Editing a nanobody against a Panacea domain protein

The target was an antitoxin SocA-like Panacea domain-containing protein from Bacillaceae: MSGKITGADYLLLLFYLKGKSSEKAEPIEGRTRITKMMFIFNKEIFKKLKLNEFSFEEDLPSFEAYHYGPFSSDVHEQLDLFTNIELLKEETRKFGKVNEWDYDNDLKSLEDMEDNIQEDNNDLLEDNGMTVSVYSLTPMGIEYVENEIIPQLPNQENLIPFLEQFKKQINTTDLNSLLSYVYNKYPEYASKSKIKGKVK

The starting binder was a nanobody of 118 residues: QVQLQESGGGLVQAGGSLRLSCAASAAILSNYDWGWYRQAPGKERAAAAAAFPNGNTTAADSVKGRFTISRDNAKNTVYLQMNSLKPEDTAVYYCAAIQRSRIMIAYWGQGTQVTVSS

The two are predicted to dock like this:
């Protein structure tokens, strides 16, 4: 096995697949949703589909506990890069009160976690009219997935339908329910605010 | 760390041609993607063309049929052949090499000016 498919490739593949619609390249709304999607992919899907036979686990994005669940600077950097090189396009949409801003408006780094309980983010929750970023593949991104990723996928007859069902679940589940699922199943990522004595 | 240097820009009449080169300071692995991007005055940077490791290429609709990207792995160089140039092609052109890793990492050149006079 060559280990040629990376975590970045799986993210682009998930953007390429069908979801709740019958058409390929269905958009995904919000960095928070995308981050939780990739977290669940790493924790559940990667192992269930035995993707370690085709990919190195160290090539997957890394996650760490943060104030409100798993966080990954890798995923955020991937989204920024994909937008900058035009594999993805980003559209901004206005929502009322949405939980998506929890990650986009966070203080960003592990260094902020040392005093995390003293700062109340209620002001951010009270800011009605928050926006969310909607990401979708560009024509160049679609060509990249079709030419560089799809030909390397083994067992596509089983792999693709499974991943399409996974994407459908991600895009049809409201964000609060998705966060609740992650917190209940992976409480260690919700409890890292109790990391006492760690030196940065 | 890879450093990229573009060359071949300049002033050209509408309808003319230019060939841009982008040379890397170190060997680029054959699994890198290459791209050419451009930024016109007052506009956001936009993709113009890309070359993939398997030899496939793509170009933005606005330049398809006029711009051709190619790579020479032995010389660590990627080219952009620009034909039938139009004044709206005036921009700073940047090359990028994209390293595949846990996340994709892009190395960018410093840019070369292309000016197309009418």
């Amino acid at each position: 096995m060559s280990g040629k498919i990376t975590g970045a490739d799986y993210l682009l593949l998930l953007f390429y697949l069908k979801g709740k619609s019958s058409e390929k390249a269905e958009p995904i709304e919000g960095r928070t949703r995308i981050t939780k999607m990739m977290f669940i992919f790493n924790k559940e899907i990667f192992k269930k589909l035995k993707l370690n036979e085709f990919s190195f686990e160290e090539d997957l994005p890394s996650f760490e506990a943060y104030h409100y669940g798993p966080f990954s600077s890798d995923v955020h950097e991937q989204l920024d890069l994909f937008t900058n090189i035009e594999l993805l396009k980003e559209e901004t949409r206005k929502f009322g009160k949405v939980n998506e801003w929890d990650y986009d408006n966070d203080l960003k780094s592990l260094e902020d976690m040392e005093d995390n309980i003293q700062e109340d983010n209620n002001d951010l929750l009270e800011d009605n009219g928050m926006t969310v970023s909607v990401y979708s593949l560009t024509p160049m991104g679609i060509e990249y997935v079709e030419n560089e990723i799809i030909p390397q996928l083994p067992n596509q007859e089983n792999l693709i339908p499974f991943l399409e069902q996974f994407k459908k679940q991600i895009n049809t589940t409201d964000l609060n329910s998705l966060l609740s699922y992650v917190y209940n199943k992976y409480p260690e990522y919700a409890s890292k605010s109790k990391i006492k004595g760690k030196v940065k | 760390q890879v450093q990229l240097q573009e060359s071949g820009g300049g002033l050209v009449q509408a309808g003319g041609s230019l060939r841009l080169s982008c040379a890397a300071s170190a060997a680029i692995l054959s699994n890198y993607d290459w791209g050419w991007y451009r930024q016109a005055p007052g506009k956001e940077r936009a993709a113009a063309a890309a070359a993939f490791p398997n030899g496939n290429t793509t170009a933005a609709d606005s330049v398809k049929g006029r711009f051709t990207i190619s790579r020479d792995n032995a010389k660590n160089t990627v080219y952009l052949q620009m034909n039938s140039l139009k004044p709206e092609d005036t921009a700073v052109y940047y090359c990028a090499a994209i390293q595949r890793s846990r996340i994709m990492i892009a190395y960018w050149g410093q840019g070369t000016q292309v000016t197309v006079s009418s």

The site combined a hydrophobic patch on the target (A8, L81, F82, I85, M140, Y144) with acidic residues (D9, D74, E143, E148). The binder met it with CDR2, CDR3 and framework residues Y37, A47 and W108. Numbering is sequential along each chain and follows no antibody scheme.

Every structure and binding effect here, however plausible, was computed rather than measured. Each mutant was compared with its parent, the best design up to that point.

1. F52W and P53L were made together in CDR2, where F52 had rested against target Y144 and E148 and P53 had only grazed E148. Basically, the pair pushed predicted binding sharply downward. The model could not place the mutant with confidence, so its contacts were unknown. Either the larger ring or the loss of proline's rigidity could have been responsible.

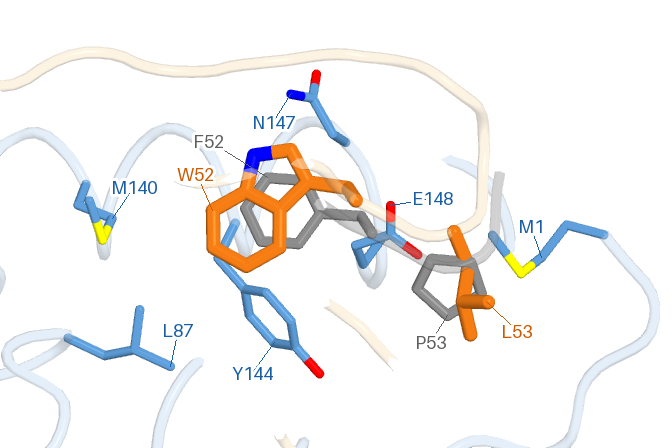
F52W and P53L near target M140, Y144 and E148, with old side chains in gray, new ones in orange and target residues in blue. Throughout, dashed lines are the polar contacts of just the one model drawn; the description keeps to bonds found in a majority of the models.

2. I98V shortened a CDR3 side chain that lay against target I85. Mutant and parent were predicted to bind about equally, and the parent stayed. V98 still reached I85, suggesting that a smaller branched side chain was enough for this hydrophobic contact.

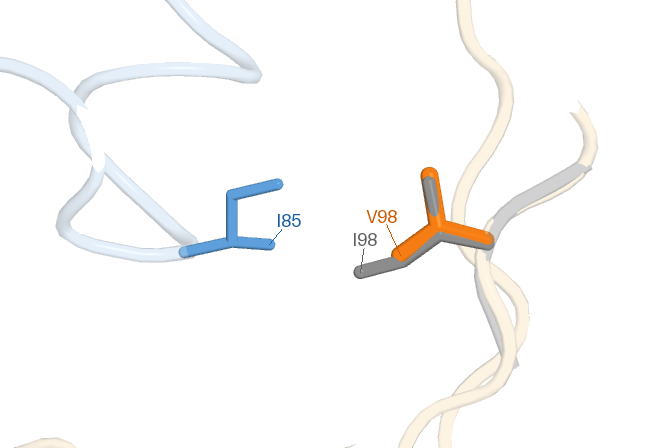
I98V beside target I85.

3. P53K put a positive charge in CDR2, where proline had brushed target E148. The edit seemed to diminish predicted affinity greatly. No reliable binding arrangement emerged. Lysine beside glutamate looks attractive on paper, but a flexible, charged side chain may have suited the loop poorly.

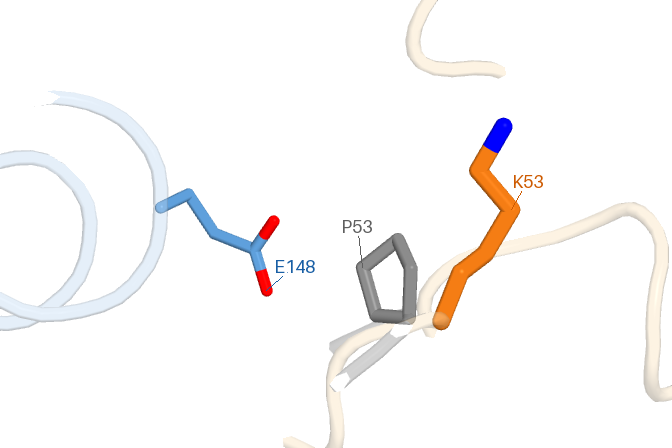
P53K beside target E148.

4. F52L replaced the ring lying against target Y144 and E148 with an aliphatic side chain. Given this edit, the mutant was expected to fall far short of the parent in binding. Its placement was uncertain. Leucine is hydrophobic too, so the loss probably reflected the missing flat, aromatic surface.

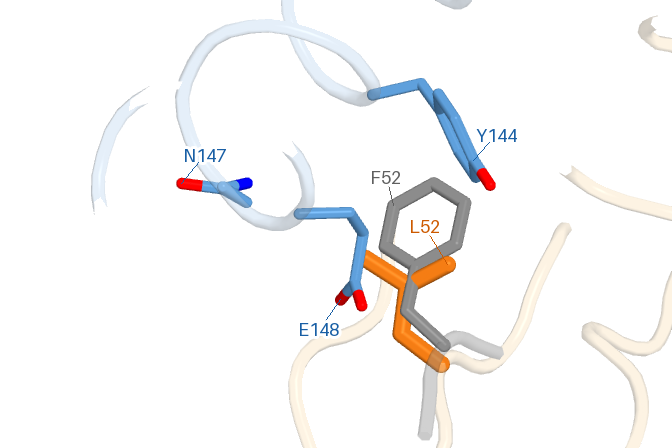
F52L overlaid on the parent's pose, with target Y144, N147 and E148.

5. F52A removed that same ring, while I105G removed a CDR3 side chain that skimmed target L81. Compared with the parent, these edits produced much looser predicted binding, and no dependable model of the complex. Losing the ring was a plausible cause, as with F52L, but the glycine could also have contributed.

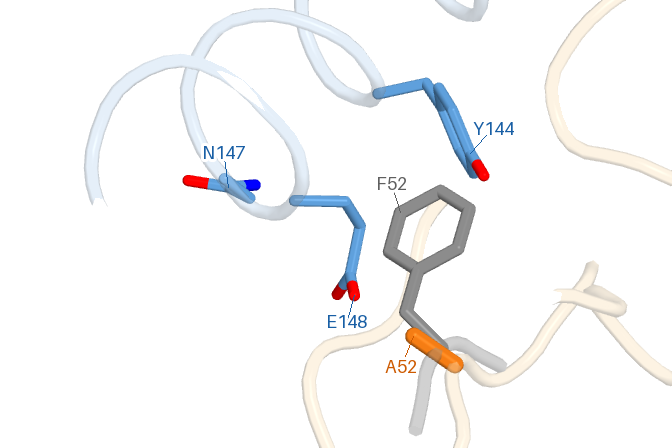
F52A overlaid on the parent's pose, with target Y144, N147 and E148.

6. I98L and R100I changed CDR3, where I98 had touched target I85 and R100 had formed a salt bridge with target D9. Together they drove predicted binding far downward, leaving the interface unresolved. Isoleucine cannot form that salt bridge, and leucine branches differently from isoleucine, so either edit might have hurt.

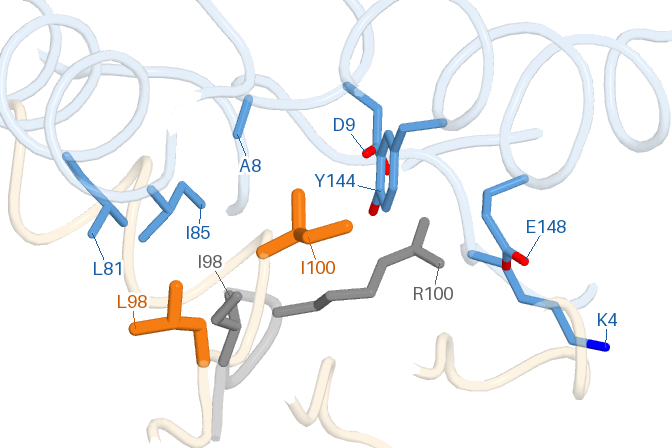
R100I and I98L overlaid on the parent's pose, with target D9, L81, I85 and Y144.

7. R100G and I103G removed two CDR3 side chains, the first paired with target D9 and the second resting on target D74 and Q78. Set against the parent, the mutant was predicted to bind far more weakly and could not be positioned reliably. Besides giving up those side chains, the loop may have become too mobile.

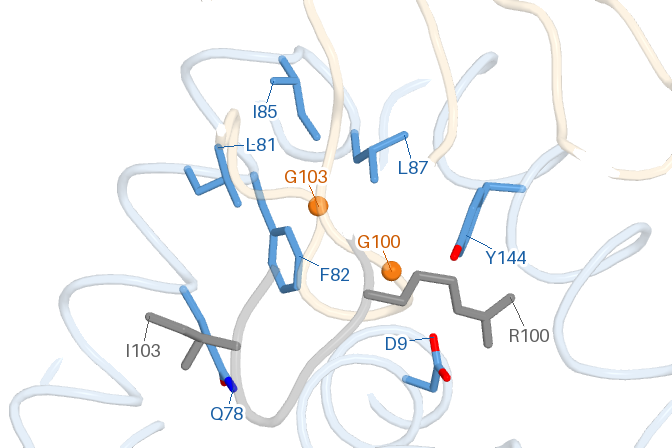
R100G and I103G overlaid on the parent's pose, with target D9, Q78 and L81.

8. I103V trimmed the CDR3 residue that met target D74 and Q78. The edit seemed to leave predicted affinity about intact, and it was not kept. V103 made no consistent target contact. Binder S101 also lost its backbone hydrogen bond to target T6, and binder M104 lost contact with target Y144. Apparently these interactions were dispensable in this parent.

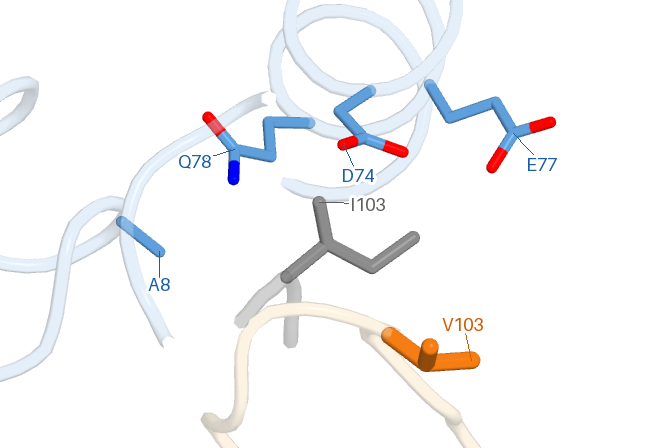
I103V near target D74, E77 and Q78.

9. I98Q put a polar amide where isoleucine had met target I85. With this edit, the mutant was expected to bind far less well than the parent. The model settled on no convincing complex. Since valine had been tolerated, the likely problem was a longer, polar side chain facing a hydrophobic surface.

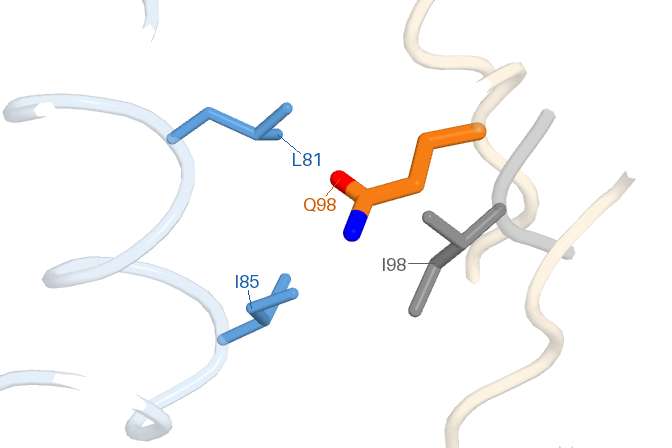
I98Q near target L81 and I85.

10. F52Y added a hydroxyl to the ring against target Y144 and E148, and R100T shortened the residue paired with target D9. Relative to the parent, the pair produced much weaker predicted binding, with no trustworthy contacts to inspect. Every mutant lacking R100 had so far fared badly, which made its loss a suspect, but each had carried a second edit.

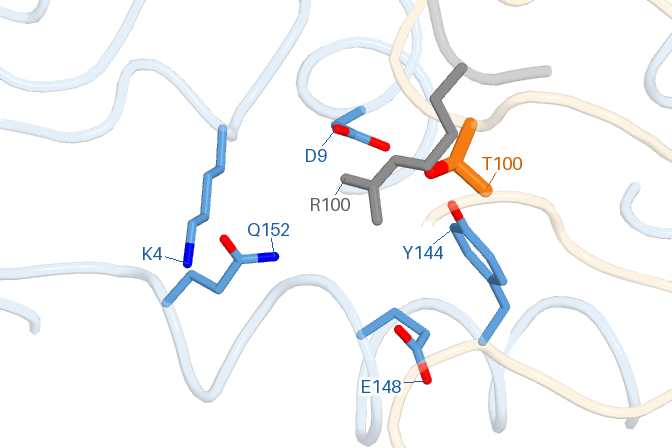
R100T overlaid on the parent's pose, with target D9, Y144 and E148.

11. S101N enlarged a CDR3 residue whose backbone had hydrogen-bonded to target T6. This pushed predicted binding down, though less steeply than the earlier losses. The binding geometry was uncertain. Asparagine can offer the same backbone groups, so its extra bulk may have been the difficulty.

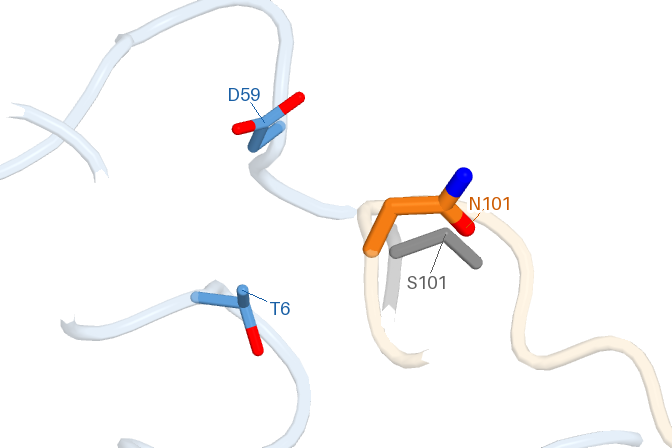
S101N near target T6 and D59.

12. T58R and A106Y both added bulk. In CDR2, T58 had touched target M140 and hydrogen-bonded to E143, while A106 in CDR3 had lightly contacted target L81 and I85. Between mutant and parent, the mutant was predicted to bind far more weakly. It lacked a credible placement, and crowding at either position could have been the cause.

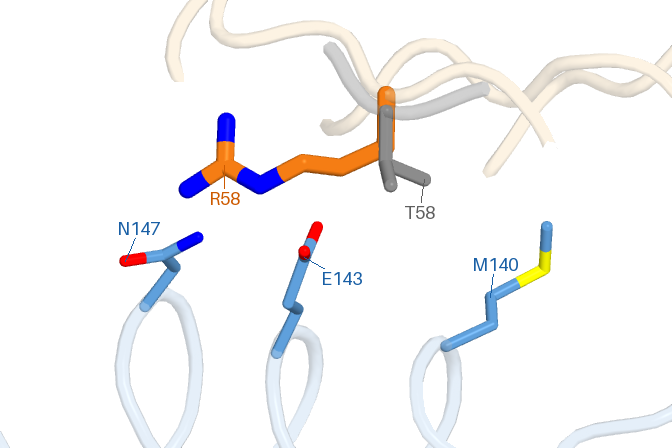
T58R overlaid on the parent's pose, with target M140, E143 and N147.

13. T57V swapped a hydroxyl for a methyl group at a CDR2 position with no lasting target contact. The edit seemed to reduce predicted affinity severely, and the complex could not be modelled confidently. Contacts did not explain this, although the hydroxyl might have helped hold the loop's shape.

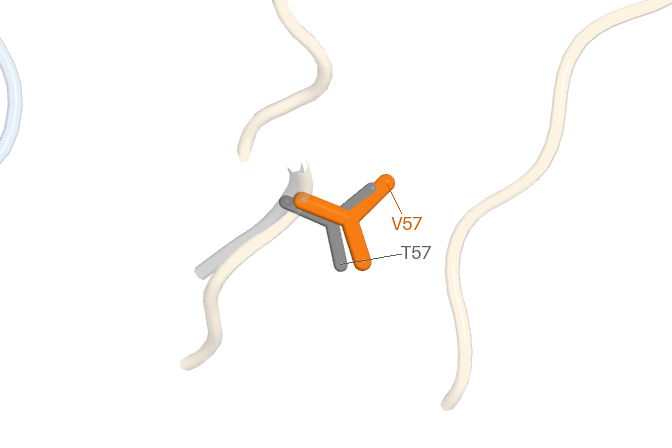
T57V overlaid on the parent's pose, with no target residue close enough to be drawn.

14. F52W was paired with M104P in CDR3. F52 had lain against target Y144 and E148, and M104 against target A8, L81, F82 and Y144. Given these edits, the mutant was expected to surpass the parent in binding, and it became the new parent. W52 kept the old ring's contacts and also reached target M140, while P104 retained A8, L81 and F82. Elsewhere, binder R45 gained a hydrogen bond to target N84, and binder I103 lost contact with target Q78. The broader ring may have covered more hydrophobic surface while proline stiffened CDR3. Neither edit was tested alone, and F52W had fared badly alongside P53L, so the credit belonged to the pair.

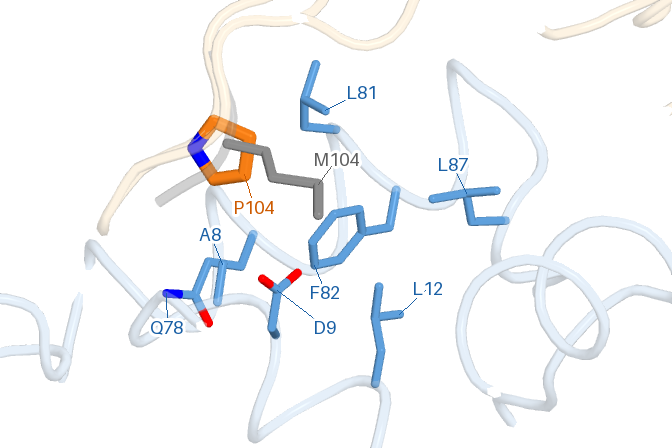
M104P among target A8, L81, F82 and L87.

15. P53I replaced the CDR2 proline at the edge of target E148, now with W52 as its neighbor. Compared with the parent, the edit produced tighter predicted binding and was carried forward. I53 itself still only grazed E148, but the backbone of binder N54 gained a hydrogen bond to it. Binder R100 lost a hydrogen bond to the backbone of target K4. The benefit probably came from a small adjustment of the loop. Leucine and lysine had been tried here in a different parent, so their poor results could have reflected either side-chain shape or context.

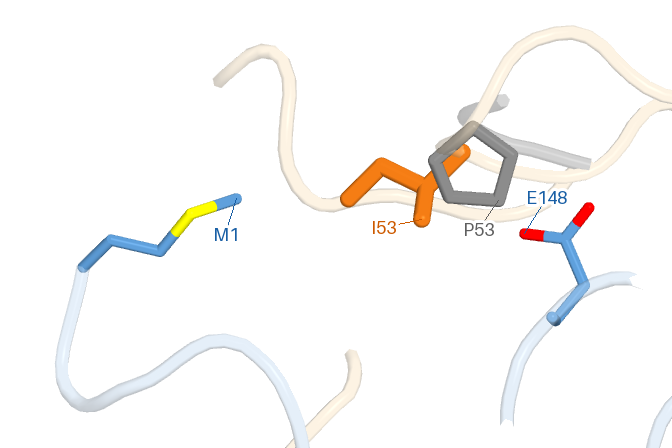
P53I near target M1 and E148.

16. S101G removed a CDR3 side chain at a position that, in this parent, only brushed target T6 and A8. Basically, the edit pushed predicted binding upward, and this mutant became the parent. G101 lightly touched target T6, G7 and A8. Its neighbor R100 gave up the salt bridge with target D9 and settled against target Y144. Glycine's small size and flexibility may have allowed that shift, consistent with the poorer result for asparagine.

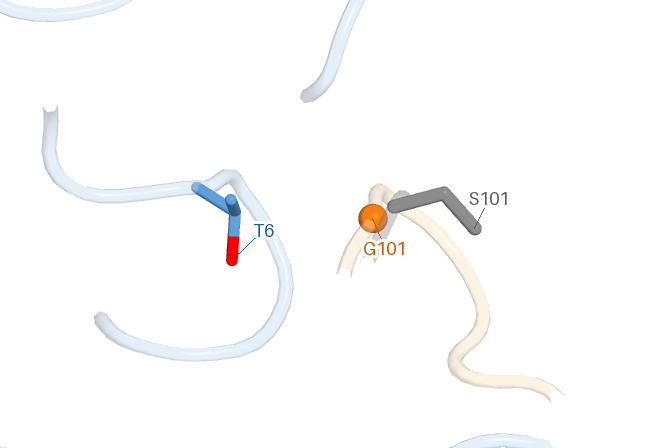
S101G beside target T6.

17. N54S shortened a CDR2 residue that had both leaned on target E148 and hydrogen-bonded to it. Mutant and parent were predicted to bind about the same, so N54 stayed. S54 hydrogen-bonded to E148 through its side chain and backbone, suggesting that hydrogen bonding mattered more here than size.

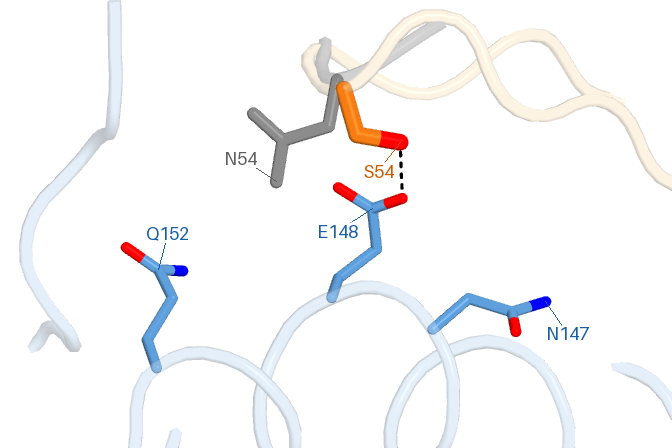
N54S near target N147, E148 and Q152.

18. R100H changed a CDR3 arginine that by now touched target M1 and Y144, hydrogen-bonded to Y144 and formed a salt bridge with E148. The edit seemed to diminish predicted affinity and was not kept. H100 preserved both interactions with Y144 but lost those with M1 and E148. Histidine, shorter and mostly uncharged, probably lacked the reach and charge to replace arginine.

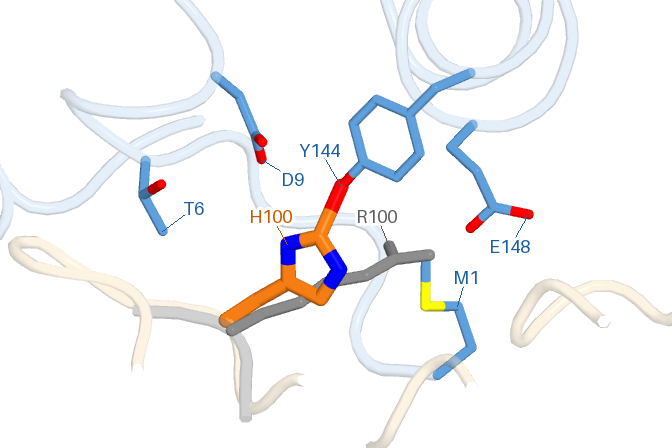
R100H near target M1, Y144 and E148.

The best design carried F52W, P53I, S101G and M104P, and it was predicted to bind far better than the start, with a confidently modelled interface: QVQLQESGGGLVQAGGSLRLSCAASAAILSNYDWGWYRQAPGKERAAAAAAWINGNTTAADSVKGRFTISRDNAKNTVYLQMNSLKPEDTAVYYCAAIQRGRIPIAYWGQGTQVTVSS

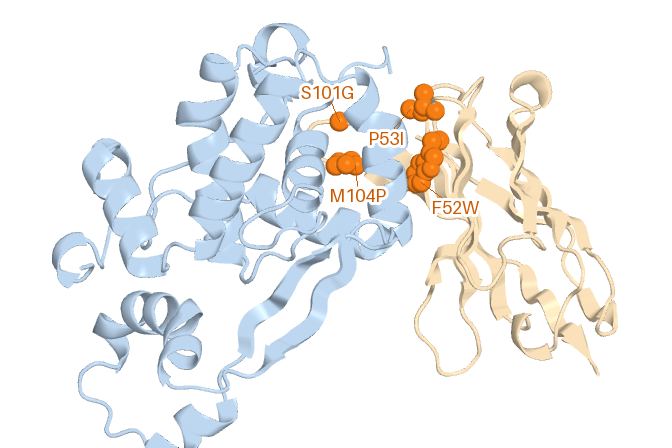
The whole final complex, with the target in pale blue, the binder in pale orange and side chains that differ from the start as orange spheres.

For this target, the predictions favored covering the hydrophobic patch with well-fitted side chains. That meant an aromatic ring at binder position 52, finally tryptophan against target M140, Y144 and E148, together with proline at 104 against target A8, L81 and F82. Isoleucine or valine at 98 suited target I85, which binder Y37 also contacted.

At the acidic rim, the predictions favored arginine at 100 and a small hydrogen-bonding residue at 54, both facing target E148. In the final model, binder R102 also paired with target D74, and binder T58 and K64 engaged target E143, though none was tested by a single edit. Isoleucine at 53 and glycine at 101 seemed to help through their neighbors, while position 103 tolerated valine.

The single edits to avoid, by these predictions, were leucine at 52, lysine at 53, valine at 57, glutamine at 98, histidine at 100 and asparagine at 101. Adding bulk at 58 and 106 together was also disfavored.